# Reshaping a nanobody interface against a DUF1659 protein

The target is a DUF1659 domain-containing protein from Carboxydothermus: MAVIANKVDTVLRLKLITGDDGSGNPVYAFRSYNNIKPAANNEDLYAVAVALAELTGLPLNGVFRNDTELLYNVQTGG

The starting binder is a 125-residue nanobody: QVQLVESGGGLVQAGGSLRLSCAASGRTSSLNAMGWFRQAPGKEREFVAAIDLMIDETYYADSVKGRFTISRDNAKNTVYLQMNSLKPEDTAVYYCAAVDDPWFYVTRPSDYKYWGQGTQVTVSS

Predicted complex (target, then binder):
Amino acid sequence: MAVIANKVDTVLRLKLITGDDGSGNPVYAFRSYNNIKPAANNEDLYAVAVALAELTGLPLNGVFRNDTELLYNVQTGG
Amino acid sequence: QVQLVESGGGLVQAGGSLRLSCAASGRTSSLNAMGWFRQAPGKEREFVAAIDLMIDETYYADSVKGRFTISRDNAKNTVYLQMNSLKPEDTAVYYCAAVDDPWFYVTRPSDYKYWGQGTQVTVSS
């Protein structure tokens, strides 16, 4: 069995602080960016996330990369 | 389209517990978050708890922290709200809600596109 993975989708998600709830607890908003090249490295993605957060004017609290992979067995003749 | 169906509400004495369930059906793979809001008579709908379905982070209103726990069962597209140490002020209709917009505020009801019918929770003193 020779199972391989193809990375078919990458989403960049930003966690932003929008203020607080009046009790000092942070309130969050999210921005997801689709159509990210799966081959993009993490350092470049983080730099892009920082730049995008600066455009929003909101403090950046987290940067997430979500990848989707297609798994298949090449020995089945596929 | 996504349909949300709540269950598990009822009448309970103060200090008691209830577990709410929200089953999602339809185009659920597009959802970014699911959560619970509640509305007492004469008041606006208020945020209770949410779970981000992409990163598995959970968020709670200050009034329920330490008493309520949101969780999910990915195999069944179901979200749960475990409510412990219930107080009379928790009495409300509890709504399950979901958002598919990639840009959203966790606690803002207007960002949630899909809503259940609501389930009544009544906490007697």

The site lies on the target's β-strands. In the binder's CDR3 loop, P102, F104 and V106 form backbone hydrogen bonds with target S32, F30 and Y28, respectively. CDR2 covers the target's aromatic Y28, F30 and F64 and forms salt bridges with its R13 and K15. Numbering is sequential along each chain and follows no antibody scheme.

All structures and binding outcomes here are computed, not measured. Each step is compared with the incumbent, the best design so far.

## Step 1: Y59K and T107S

Carrying Y59K and T107S, the binder is predicted to bind far less readily. Binder Y59 lies against target K15, Y28 and F30, while T107 only grazes target V27. The variant cannot be placed reliably, but lysine plausibly sacrifices aromatic packing and repels K15.

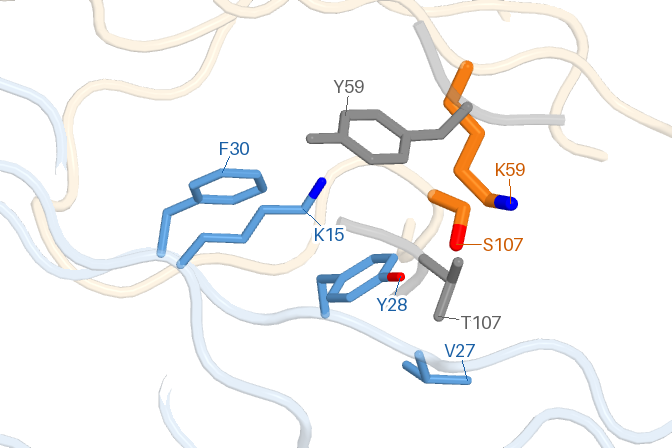
Y59K and T107S, with old side chains gray, new ones orange, and target K15, V27, Y28 and F30 blue. Throughout, dashed lines are the polar contacts of just the one model drawn; only those that persist from model to model count as bonds in the text.

## Step 2: D52R and Y59E

With D52R and Y59E, the predicted hold loosens greatly. The new geometry is uncertain, but arginine puts a like charge where binder D52 pairs with target R13, and glutamate removes the ring at 59. Either could be costly.

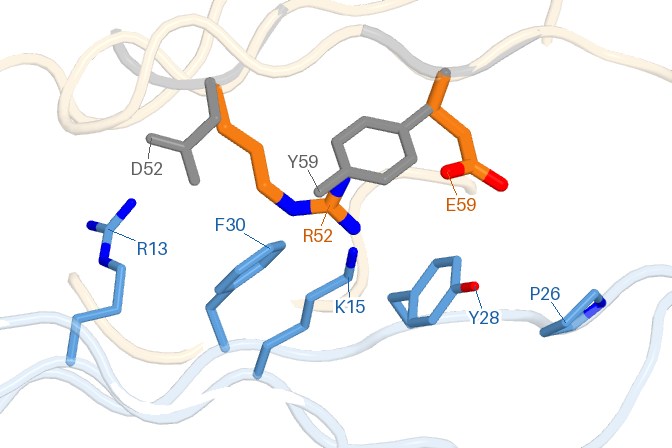
D52R and Y59E, overlaid on the earlier pose, near target R13, K15, Y28 and F30.

## Step 3: I55F and F104Y

Variant I55F/F104Y is modelled as a weaker binder, with no dependable structure. Binder I55 and F104 both meet target F30, and I55 also meets F64. Larger side chains may crowd this cluster.

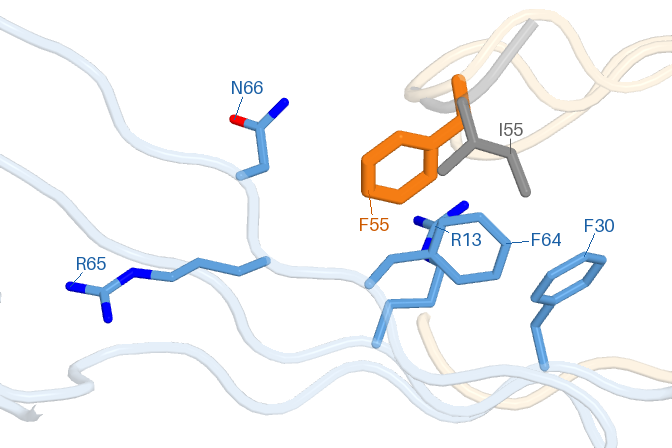
I55F near target R13, F30 and F64.

## Step 4: I55Y and P102S

The prediction for I55Y with P102S is a much worse binder. Tyrosine adds bulk beside target F30 and F64, while serine replaces a proline resting on target S32. Crowding is possible, though the new contacts are unresolved.

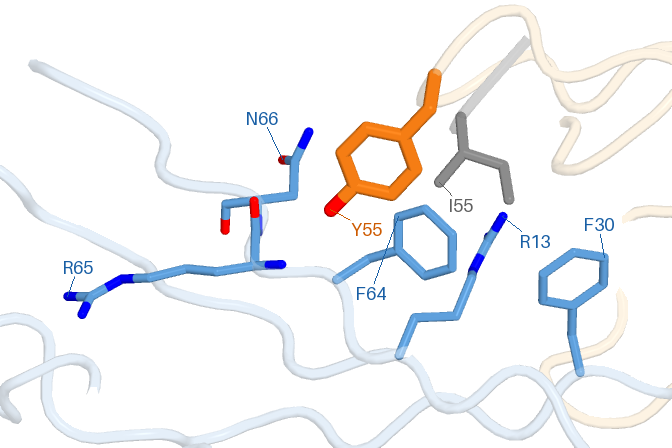
I55Y near target F30, F64 and N66.

## Step 5: M54L and F104I

After M54L and F104I, the binder is expected to bind less readily. Binder M54 contacts target V11, R13 and N66, and F104 contacts F30. The variant's placement is unclear, but both replacements remain hydrophobic, suggesting that shape also matters.

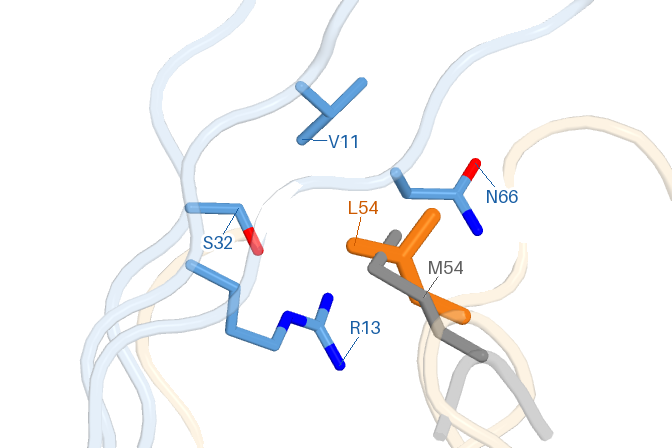
M54L near target V11, R13 and N66.

## Step 6: Y59W and P102I

With Y59W and P102I, the computed hold weakens sharply, and no trustworthy arrangement emerges. Tryptophan may fit poorly against target K15, Y28 and F30, or branched isoleucine may disturb the pairing with target S32.

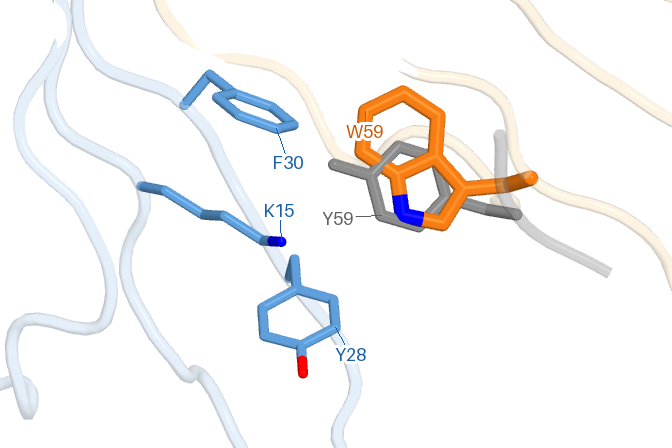
Y59W near target K15, Y28 and F30.

## Step 7: F104A and V106Y

Variant F104A/V106Y is predicted to be severely compromised. Alanine removes a ring from target F30, while tyrosine needs more room than valine beside target Y28 and F30. Without a reliable structure, either explanation is tentative.

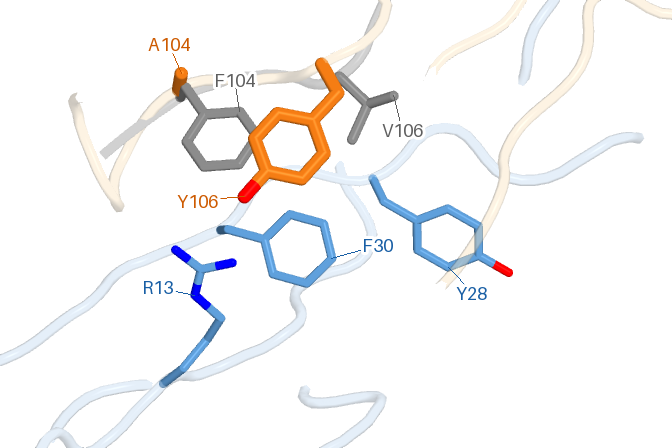
F104A and V106Y, overlaid on the earlier pose, near target R13, Y28 and F30.

## Step 8: Y105M and V106S

Y105M with V106S is computed to be roughly neutral and is not kept. Binder M105 retains tyrosine's contact with target A29 but loses T18. Binder S106 loses valine's backbone bond and only brushes target Y28 and F30. Elsewhere, binder F104 gains target R13, while I55 loses F30 and Y59 loses K15. The contacts do not explain why these losses cost so little.

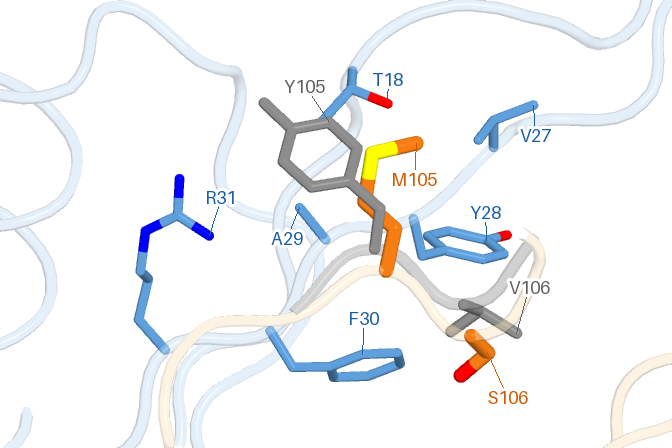
Y105M and V106S near target T18, Y28, A29 and F30.

## Step 9: E57N and P102T

Given E57N and P102T, the binder is predicted to engage far less readily. Its position is uncertain, but neutral asparagine cannot preserve the salt bridge from binder E57 to target K15. Threonine may also unsettle the loop at target S32.

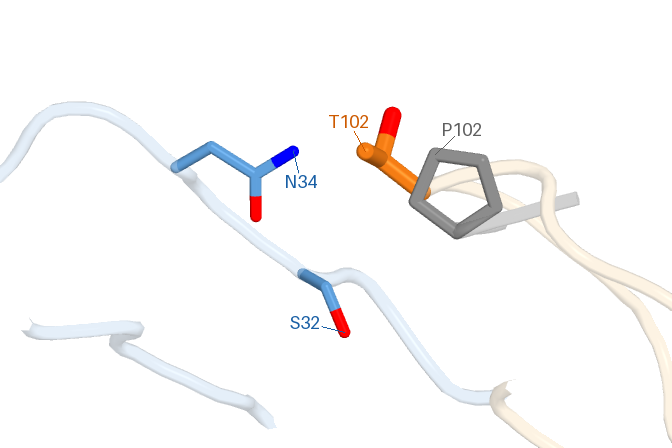
P102T near target S32 and N34.

## Step 10: D52Y and T107F

With D52Y and T107F, the modelled hold is much looser. Large rings replace the binder's acidic partner for target R13 and a small residue skimming target V27. They may obstruct binding, although no reliable complex shows how.

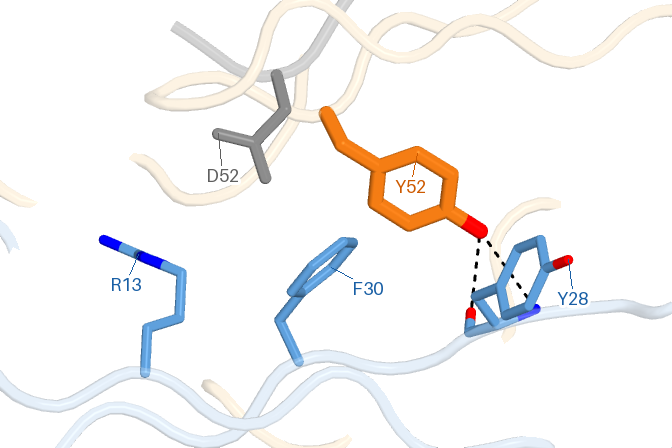
D52Y near target R13, Y28 and F30.

## Step 11: N32E and Y105R

Variant N32E/Y105R is a poorer binder by prediction, and its contacts are unresolved. Binder N32, in CDR1, hydrogen-bonds to target R13, which should also suit glutamate. Arginine, replacing a ring against target T18 and A29, seems the likelier liability on this already basic surface.

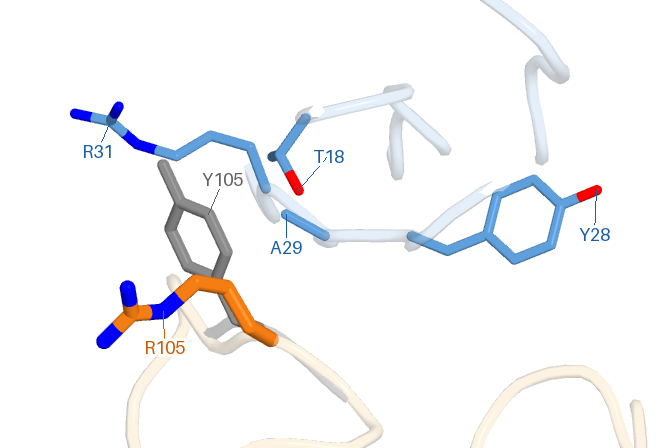
Y105R near target T18, A29 and R31.

## Step 12: Y105L and T107V

Y105L with T107V is predicted to make little difference, so the starting design remains the incumbent. Binder L105 keeps target A29 but loses T18, and V107, like threonine, scarcely reaches target V27. Binder Y59 and V106 lose packing against target K15 and Y28, respectively. Position 105 apparently does not require a ring.

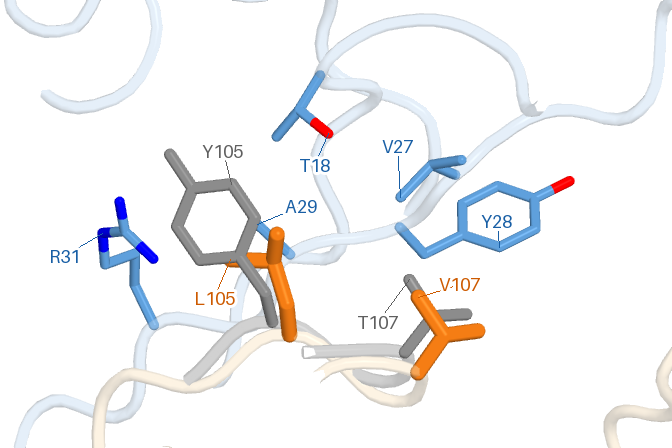
Y105L and T107V near target T18, V27 and A29.

## Step 13: D52N

Carrying D52N alone, the binder is predicted to bind more readily and becomes the incumbent. Position 52 trades its salt bridge with target R13 for packing against target F30. Binder T107 settles against target V27, while binder N32 largely releases R13 and M54 loses target V11.

Burying a charge means stripping away water, a cost that a salt bridge does not always repay. A neutral amide of similar size may therefore suit this aromatic neighborhood better.

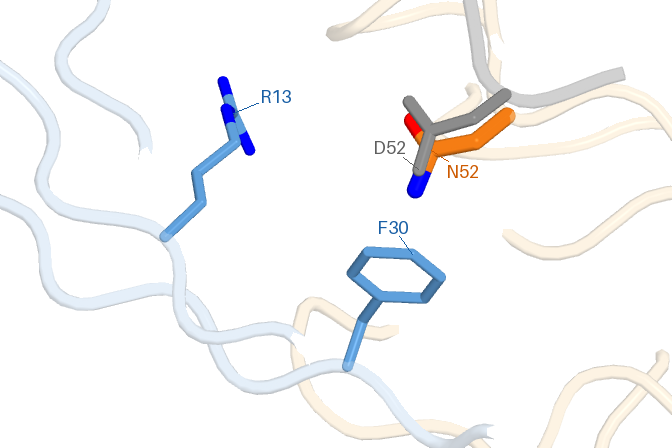
D52N near target R13 and F30.

## Step 14: N32E and P102D

With N32E and P102D, the predicted hold tightens, and both are carried forward. Binder E32 turns a marginal contact with target R13 into a salt bridge, while D102 preserves proline's backbone bond and packing with target S32. Binder W103 leaves target Y33 and gains L16, A29 and F30.

The charge pair, the tryptophan's new seating, or both may be responsible. N32E also appears in step 11, with a different partner and D52 still present, so its own contribution is unknown.

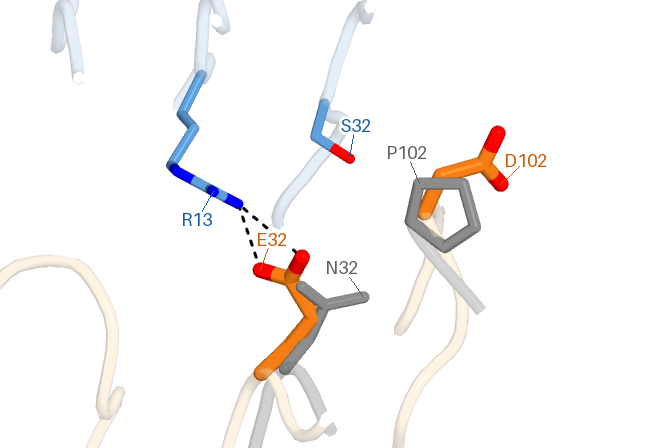
N32E and P102D near target R13 and S32.

## Step 15: I55P and Y105P

Variant I55P/Y105P is modelled as a greatly weakened binder of uncertain placement. The original side chains meet target F30 and F64, and T18 and A29, respectively. Proline restricts the backbone and lacks an amide hydrogen, so it may distort either loop, particularly between the strand-paired binder residues 104 and 106.

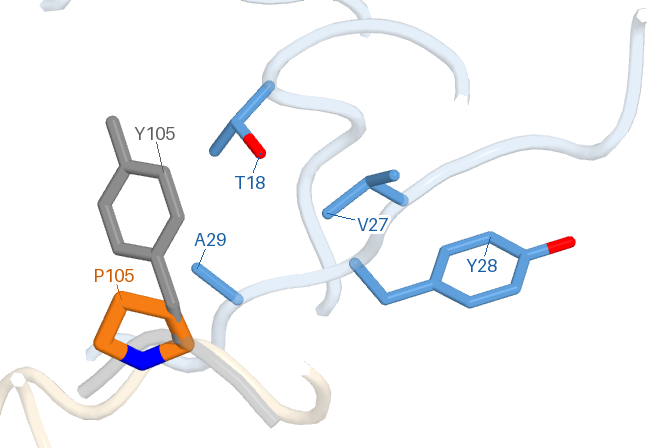
Y105P near target T18, Y28 and A29.

## Step 16: F104N and Y105F

F104N with Y105F is expected to give a far worse binder. Phenylalanine at 105 removes only a hydroxyl near target T18 and A29, whereas asparagine at 104 removes the ring against target F30. The latter seems more damaging, though the new contacts cannot be established.

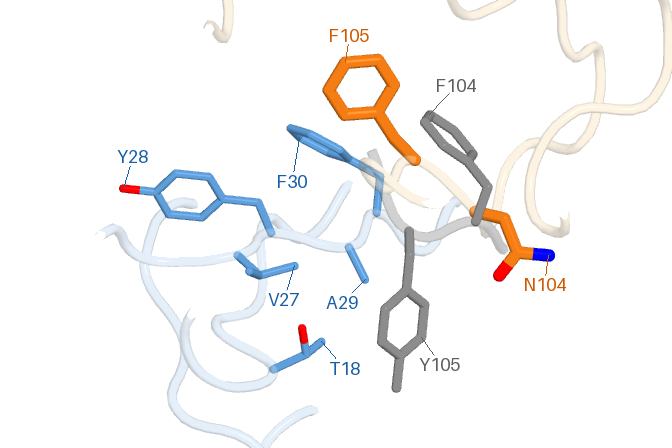
F104N and Y105F, overlaid on the earlier pose, near target T18, A29 and F30.

## Step 17: Y105H and V106I

After Y105H and V106I, the binder is predicted to bind more readily and becomes the incumbent. Binder H105 keeps tyrosine's packing with target T18 and A29 and adds a hydrogen bond to T18. Binder I106 preserves valine's backbone bond to target Y28 and its contacts with Y28 and F30, while binder W103 now reaches T18. The polar bond and slightly fuller packing may both contribute.

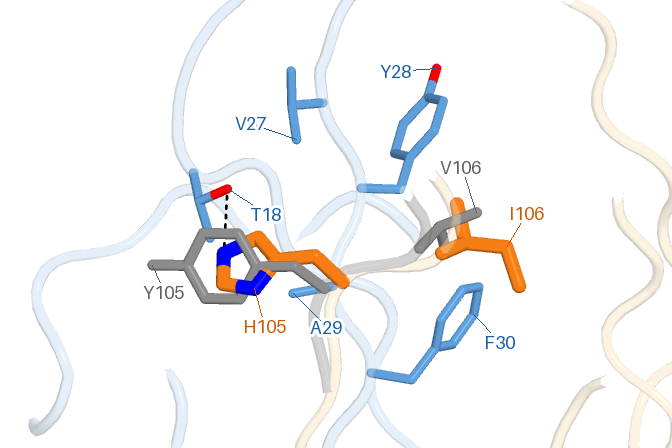
Y105H and V106I near target T18, Y28, A29 and F30.

## Step 18: N52Y and F104H

With N52Y and F104H, the computed hold loosens greatly, and the incumbent stays. Binder Y52 still contacts target F30, and binder E32 gains a hydrogen bond to target S32. Binder H104 keeps the backbone bond to F30 but loses phenylalanine's packing. That loss may explain the result, although bulk at 52 could share the blame.

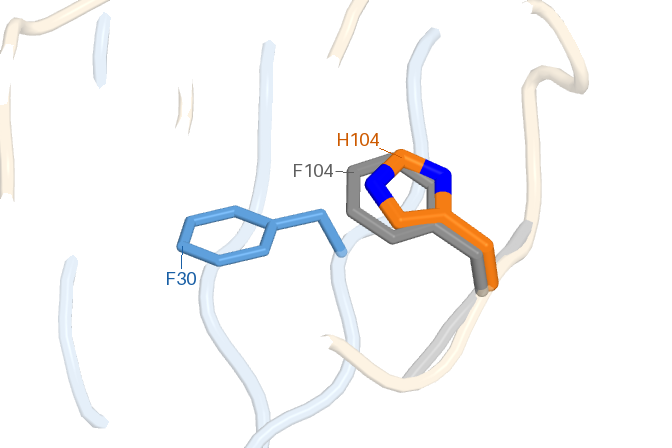
F104H beside target F30.

## What the target wants from a binder

The best design comes from step 17. It carries N32E, D52N, P102D, Y105H and V106I, has a confidently modelled interface, and is predicted to bind far better than the start.

Its sequence is: QVQLVESGGGLVQAGGSLRLSCAASGRTSSLEAMGWFRQAPGKEREFVAAINLMIDETYYADSVKGRFTISRDNAKNTVYLQMNSLKPEDTAVYYCAAVDDDWFHITRPSDYKYWGQGTQVTVSS

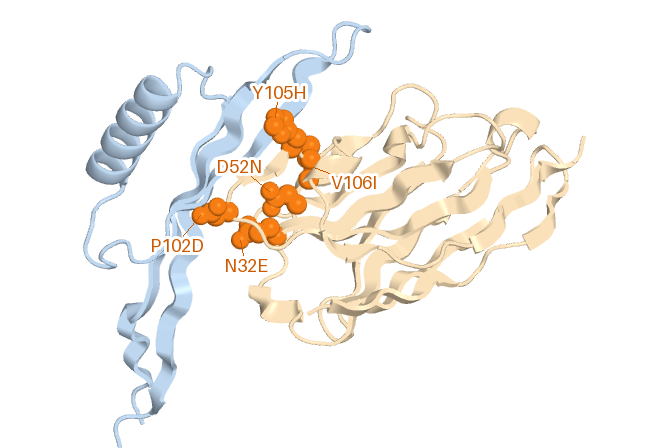
The final complex, with the target pale blue, the binder pale orange, and side chains differing from the start as orange spheres.

The predictions favor a binder whose positions 102, 104 and 106 pair backbone to backbone with target S32, F30 and Y28. Around target F30, they favor the binder's phenylalanine at 104, isoleucine at 55, tyrosine at 59 and compact, neutral asparagine at 52. Isoleucine fits at 106, and binder W103 spreads across target L16, T18 and A29 through R31.

Polar partners border this core: binder E32 and E57 pair with target R13 and K15, and binder H105 bonds to target T18, although methionine and leucine are tolerated at 105. Binder M54 rests against R13. Framework D62 bonds to target N25 but lies near the like-charged target D21, a possible strain that remains untested.

The predictions discourage replacing F104 or Y59, enlarging 52 or 55, removing the charge at 57, adding basic residues near the target's own, and placing proline at 55 or 105. These cautions all rest on paired replacements, and only the preference for asparagine over aspartate at 52 is tested alone.